A helical minibinder against a Streptomycetaceae tail assembly chaperone

A phenylalanine marked the site on this tail assembly chaperone from Streptomycetaceae, its ring set among nonpolar helical side chains with charged residues around the rim. The structures and binding outcomes described here were computed by a predictive model, not measured.

Target sequence, possibly one domain of the protein: MSEHVQPLEAEDFDAWVSETNANIRPASIKIGGTVHVMPVGVPIAFTLQTRRLADREDVGALRTILVPIFGEQALDAWESTSPFGTEALPVLLRWCGANMAKPGSMSIAEAAASVEEDDAGKAPKNRAEKRAAAKKTKSSGKRS

Starting binder, 64 residues: MINIKKILLALLSMNAKGFAQLKKAIRNLSGVSEEEKKELIDYAEKFFSEIVKYFMKKIKKYES

The binder's first helix lay against the target's Phe46, Pro90 and Leu93, and its second ran from target Thr50 to Glu57. At each step a script made changes to the best binder so far, the template. Every changed residue belonged to the binder.

1. Leu9, which rested on target Asp118, was changed to Gln, and Asn15, which touched target Phe46 and hydrogen-bonded to Thr50, to Ser. The variant lost predicted affinity, and the template stayed. Gln9 bonded to the Asp118 backbone and Ser15 still bonded to Thr50, but the shorter serine missed Phe46. Lost packing, there and along the second helix, may have outweighed the new bond.

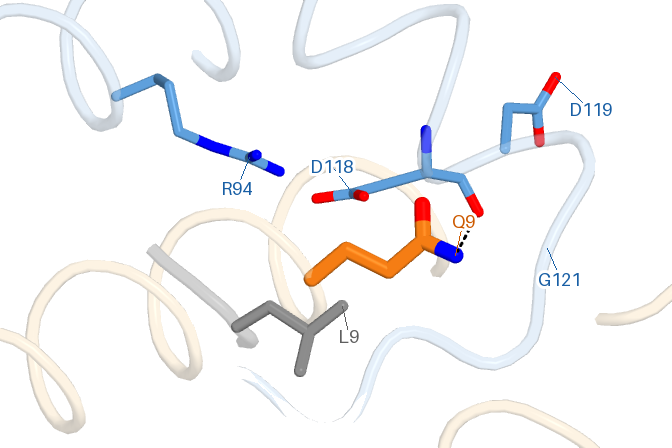
Leu9 to Gln near target Asp118 and Asp119, with old side chains gray, new ones orange and target residues blue. Only one of the repeated predictions is pictured each time, with dashes for its possible hydrogen bonds; the text follows the consensus of the predictions, so the two can differ.

2. The changes were Gly18 to Met, Phe55 to Val and Glu63 to Trp. Gly18 had grazed target Val42 and Thr47, Phe55 had lain on target Thr50 and Ala54, and Glu63 had brushed target Lys122. Of the two designs, the template was by far the better predicted binder. The variant could not be placed reliably. Crowding at position 18 or loss of the ring at 55 could have been responsible.

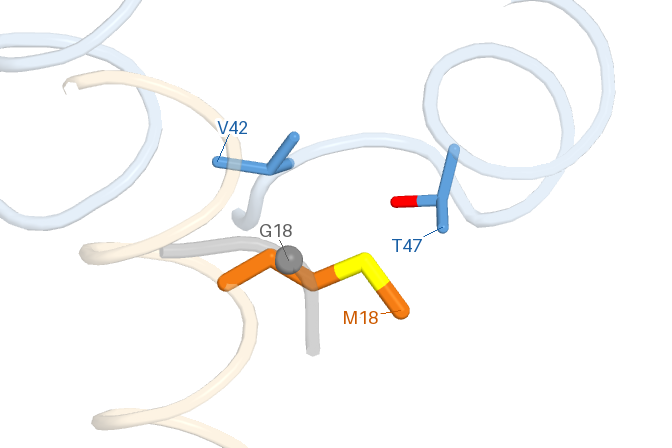
Gly18 to Met beside target Val42 and Thr47.

3. Met14, set against target Phe46, Ile69, Leu93 and Gly97, became Ile, and Phe19, which touched target Thr47, became Leu. Against the template, the predicted advantage went to the variant, which replaced it. Ile14 exchanged Ile69 for Val42 and kept its other partners. Leu19 had no lasting contact, while binder Phe47 now met target Thr47. The more rigid isoleucine may have suited this nonpolar patch, though neither change was tested alone.

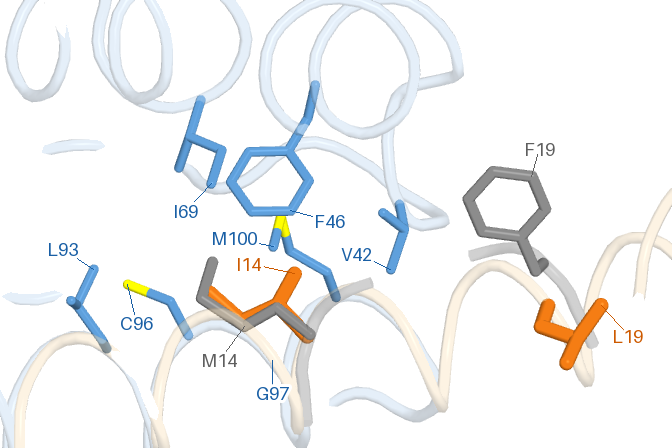
Met14 to Ile and Phe19 to Leu, with target Val42, Phe46, Ile69 and Leu93.

4. Ile51 was changed to Gln, Tyr54 to His and Tyr62 to His. Ile51 had covered target Thr50 and Arg51, Tyr54 had lain over target Ala54 and Asp55, and Tyr62 had hydrogen-bonded to target Glu57. Predicted affinity fell, and the template was kept. His54 bonded to both its partners, but Gln51 and His62 hardly reached theirs, and binder Asn15 and Phe55 lost packing against target Thr50. The new polar bonds apparently did not repay the looser fit.

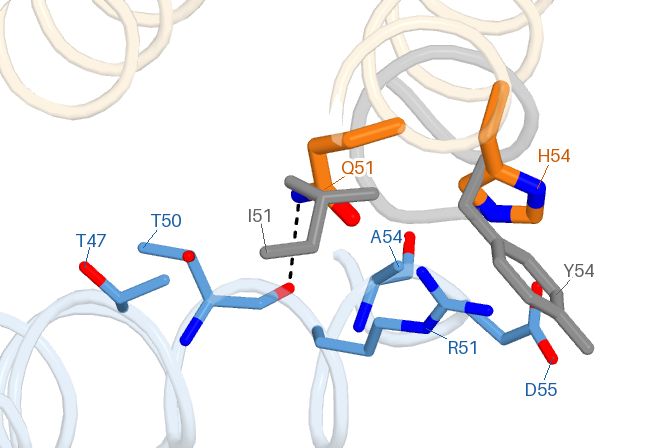
Tyr54 to His and Ile51 to Gln, facing target Thr50, Arg51, Ala54 and Asp55.

5. Ala10, nestled among target Pro90, Leu93 and Arg94, became Tyr, and Phe55, on target Thr50 and Ala54, became Thr. The better binder in the model was the template, by a wide margin. No dependable arrangement emerged for the variant. Tyrosine may have been too large for alanine's niche, and threonine too short to replace a ring.

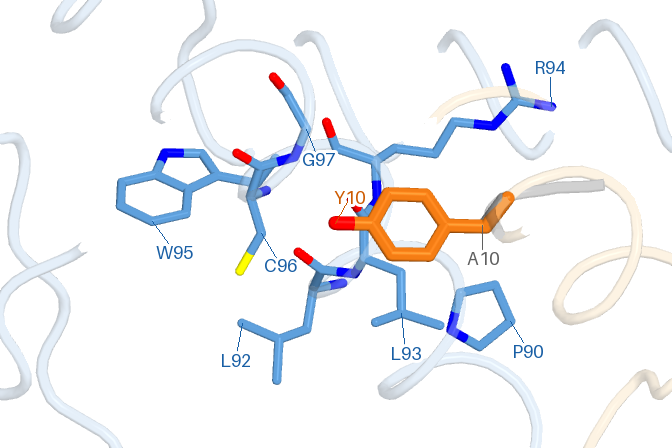
Ala10 to Tyr, overlaid on the template's pose, near target Pro90, Leu93 and Arg94.

6. The changes were Leu9 to Asp, Leu11 to Arg and Phe55 to Val. The old residues had touched, respectively, target Asp118, target Phe46 and Leu93, and target Thr50 and Ala54. The predicted advantage lay heavily with the template, and the variant's position was left uncertain. Each change was suspect: one set acid beside acid, one put a charge against nonpolar surface, and one removed the ring.

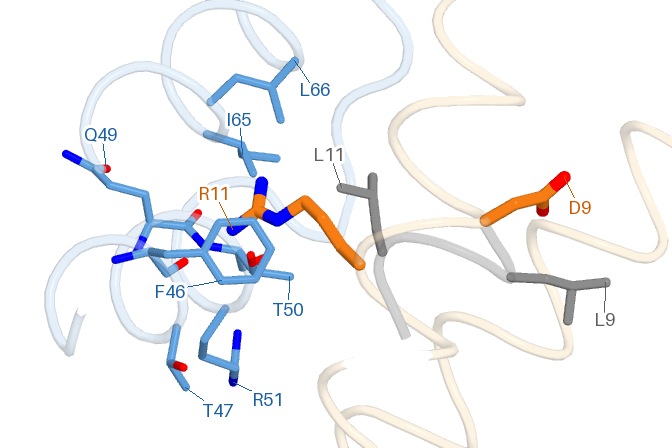
Leu11 to Arg and Leu9 to Asp, overlaid on the template's pose, with target Phe46, Thr50 and Ile65.

7. Asn15, against target Phe46 and Thr50, became Asp, and Glu50, against target Arg51, became Phe. Lys58, which hydrogen-bonded to the backbone of target Ala54 and Arg56, became Trp. Predicted affinity dropped sharply, leaving the template in place. The model settled on no clear complex. Aspartate near a ring may have been costly, and tryptophan probably could not mimic lysine's flexible reach to the backbone.

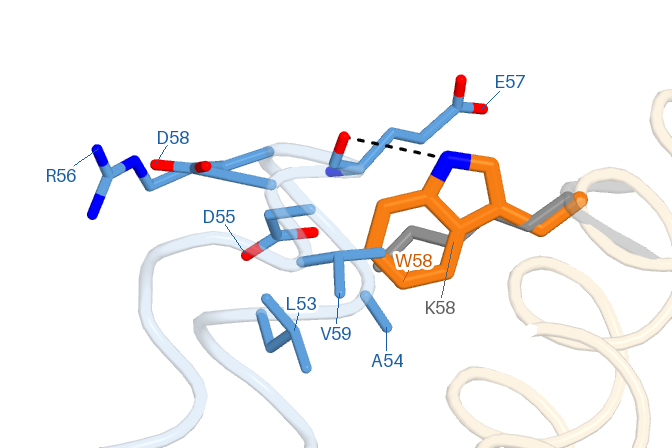
Lys58 to Trp beside target Ala54, Asp55, Arg56 and Glu57.

8. Gln21, which touched target Gly41 and bonded to the Val42 backbone, became Glu, and Lys58, bonded to the backbone of target Ala54 and Arg56, became Ser. Of the two, the template was the better predicted binder. Glu21 kept its bond and added target Ala101, whereas Ser58 made no persistent contact. The lost lysine bonds were the likelier cause.

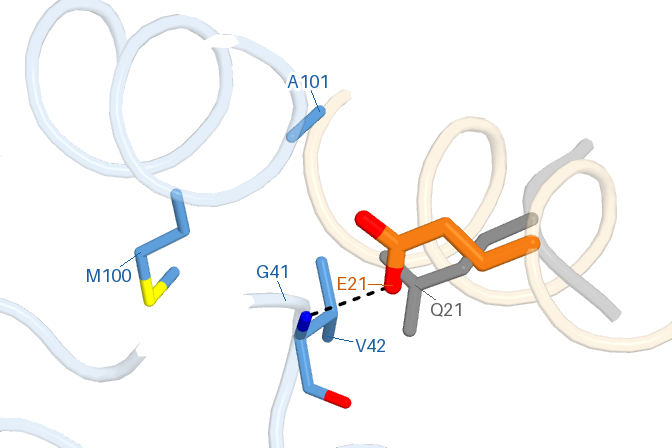
Gln21 to Glu with target Gly41, Val42, Met100 and Ala101.

9. Ala10, against target Pro90, Leu93 and Arg94, became Glu. Gln21, bonded to target Val42, became Trp, and Tyr62, bonded to target Glu57, became Val. The modelled comparison favored the template. Glu10 formed a salt bridge with Arg94, but Trp21 touched only Gly41, Val62 lost contact, and binder Lys6 slipped off target Val115 and Asp119. The new bridge apparently could not offset these losses.

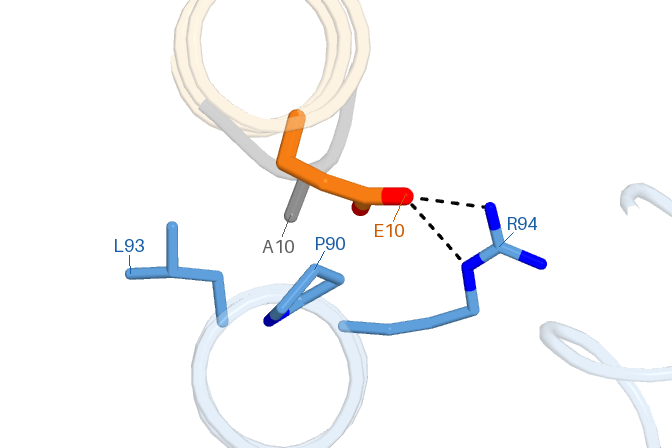
Ala10 to Glu among target Pro90, Leu93 and Arg94.

10. Ile2, which had no regular partner, was changed to Tyr, and Phe55, on target Thr50 and Ala54, to Ile. The variant suffered a large loss of predicted affinity and was discarded. Its docking was unresolved. Because position 2 lay at the fringe, suspicion fell on position 55, where Val, Thr and Ile, all branched near the backbone, had each accompanied a steep decline.

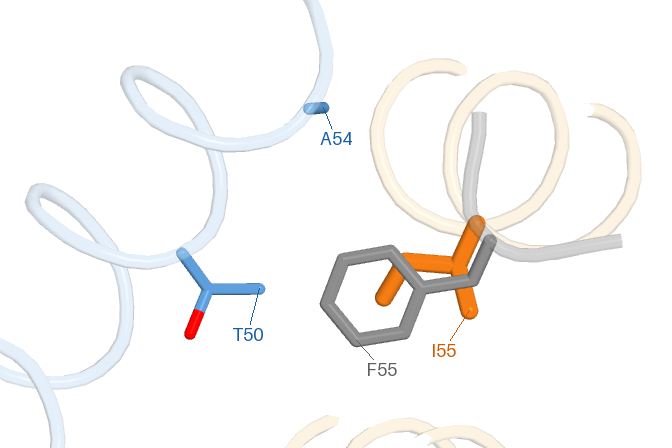
Phe55 to Ile opposite target Thr50 and Ala54.

11. Ala10, against target Pro90, Leu93 and Arg94, became Leu. Phe47, on target Thr47, Leu48 and Arg51, became Tyr, and Glu50, also on Arg51, became Asp. Of the pair, the template was expected to bind better. Each new residue kept its partners, and Asp50 formed a salt bridge with Arg51. However, binder Lys6, Ser13 and Lys17 all lost packing, suggesting that the bulkier Leu10 had nudged the first helix away.

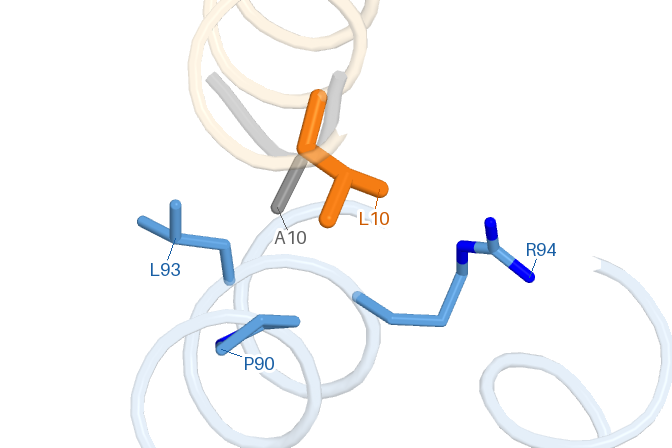
Ala10 to Leu against target Pro90, Leu93 and Arg94.

12. The changes were Ala10 to Gly, Glu50 to Gln and Lys58 to Arg. The old residues had met, respectively, target Pro90, Leu93 and Arg94, target Arg51, and the target backbone at Ala54 and Arg56. Predicted binding was about tied, so the template stayed. Gly10 made only faint contact, Gln50 hydrogen-bonded to Arg51, and Arg58 preserved the backbone bonds. Shrinking position 10 seemed easier to accommodate than enlarging it.

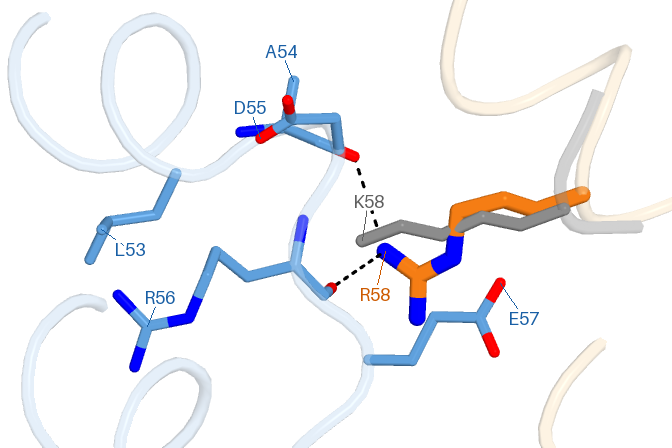
Lys58 to Arg beside target Ala54, Arg56 and Glu57.

13. Lys6, which lay on target Pro90 and Val115 and formed a salt bridge with Asp119, became Leu. Phe47, on target Thr47, Leu48 and Arg51, became Thr. Predicted affinity fell steeply, and the template remained. The variant had no trustworthy placement. Leucine could not pair with an acid and threonine offered little nonpolar surface, so either might have been to blame.

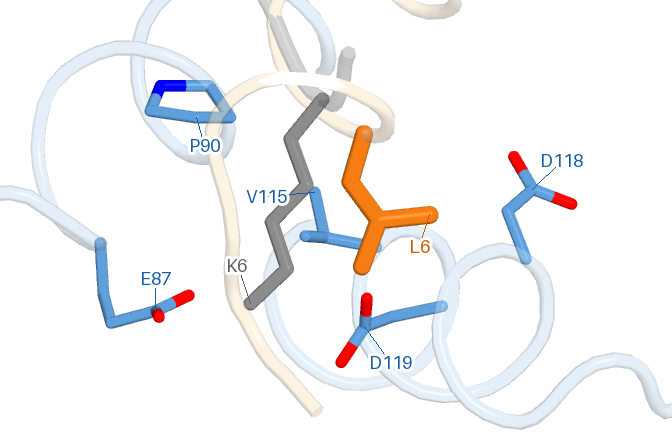
Lys6 to Leu, overlaid on the template's pose, near target Glu87, Pro90 and Asp119.

14. Met1, which had no stable contact, became Tyr, and Lys17, lying across target Gly97, Ala98 and Ala101, became Arg. Neither design was clearly the better predicted binder, and the template was retained. Tyr1 stayed clear of the target and Arg17 kept the same partners, suggesting that the two basic side chains served alike.

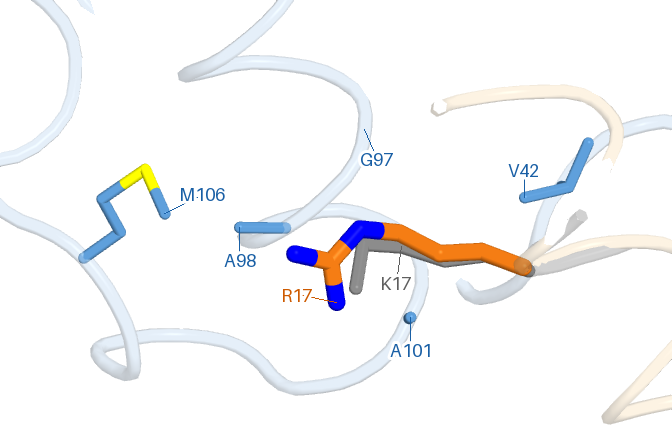
Lys17 to Arg over target Gly97, Ala98 and Ala101.

15. Asn3, which skimmed target Thr86, was changed to Leu, and Lys61, in a salt bridge with target Glu57, to Arg. The predicted advantage went to the variant, making it the template. Leu3 settled against target Thr86, Glu87 and Pro90, while Arg61 maintained the bridge. The extended packing was the more visible explanation, although arginine may also have helped.

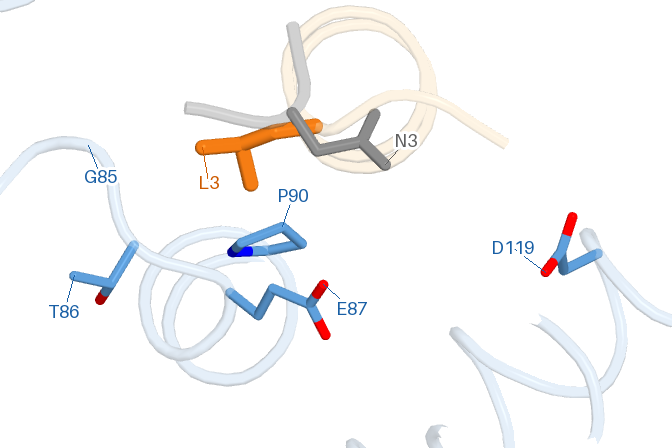
Asn3 to Leu near target Thr86, Glu87 and Pro90.

16. The changes were Leu11 to Ile, Phe47 to Leu and Phe55 to Tyr. Leu11 had touched target Phe46 and Leu93, Phe47 target Thr47, Leu48 and Arg51, and Phe55 target Thr50 and Ala54. The variant gained predicted affinity and became the template. Ile11 gave up Leu93, Leu47 gave up Leu48, and Tyr55 kept its partners. These contacts did not explain the gain, though position 55 notably remained aromatic.

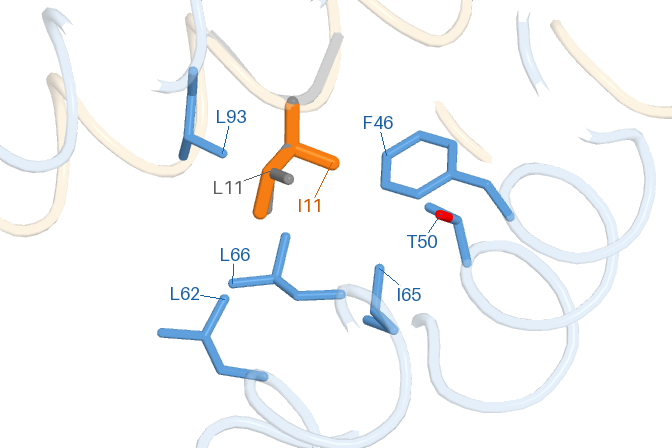
Leu11 to Ile with target Phe46, Ile65 and Leu93.

17. Lys17, on target Gly97, Ala98 and Ala101, became Gln. Gly18, which grazed target Val42, and Glu50, in a salt bridge with target Arg51, both became Trp. The template was much the better predicted binder. Trp18 reached target Val42, Ile44 and Thr47, but Gln17 kept only Ala101 and Trp50 lost the bridge. Binder Asn15 left target Phe46 and binder Ile51 left target Thr50, hinting that the added bulk had wedged the surfaces apart.

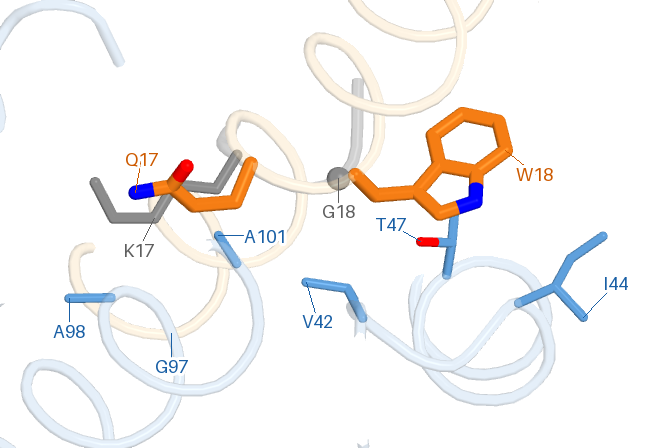
Lys17 to Gln and Gly18 to Trp, with target Val42, Ile44, Thr47 and Ala101.

18. Ser13, against target Arg94, became Glu. Lys17, on target Gly97, Ala98 and Ala101, became Ile, and Lys24, without a regular partner, became Glu. The modelled advantage lay with the variant, which was carried forward. Glu13 formed a salt bridge with Arg94, Ile17 covered target Val42, Gly97 and Ala101, and Glu24 remained free. Charge pairing and a better nonpolar match may both have contributed.

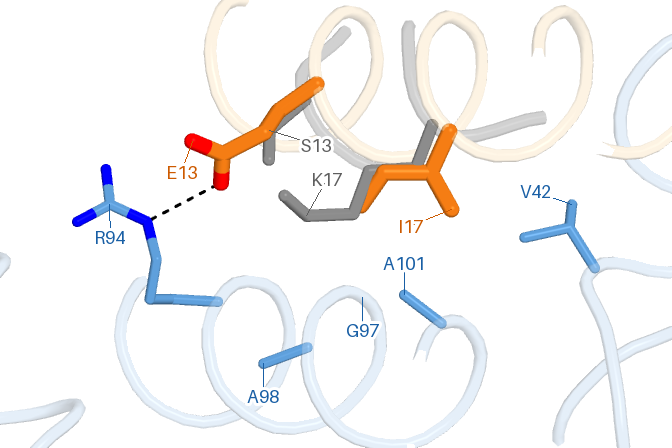
Lys17 to Ile and Ser13 to Glu, with target Val42, Arg94, Gly97 and Ala101.

The best design combined the changes from steps 3, 15, 16 and 18. Its interface was confidently modelled, and it was predicted to bind far better than the starting design.

Final binder: MILIKKILLAILEINAIGLAQLKEAIRNLSGVSEEEKKELIDYAEKLFSEIVKYYMKKIKRYES

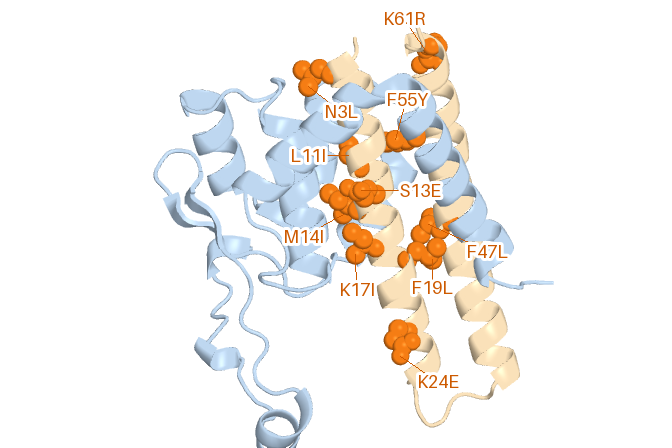
The whole final complex, with the target pale blue, the binder pale orange and side chains differing from the start as orange spheres.

Changes always came in groups, so the preferences at single positions remained inferences. On the first helix, the predictions favored aliphatic side chains at binder positions 3, 7, 11, 14 and 17, covering the target's Pro90, Leu93, Phe46 and Val42, with small residues at 10 and 18. On the second, they favored nonpolar residues at 47 and 51 and aromatic rings at 54 and 55, spanning target Thr47 to Asp55.

Polar groups were favored where they had matching partners. Binder Lys6 paired with target Glu87 and Asp119, binder Glu13 and Glu50 with target Arg94 and Arg51, and binder Arg61 and Tyr62 with target Glu57. The amides of binder Asn15 and Gln21 bonded to the target's threonines and backbone, respectively, and position 58 suited a long basic side chain that could reach the backbone at target Ala54 and Arg56. The predictions argued against bulk at 10 or 18, charge at 11 or 15, a ring at 50, Val, Thr or Ile at 55, and new polar bonds bought at the expense of close packing.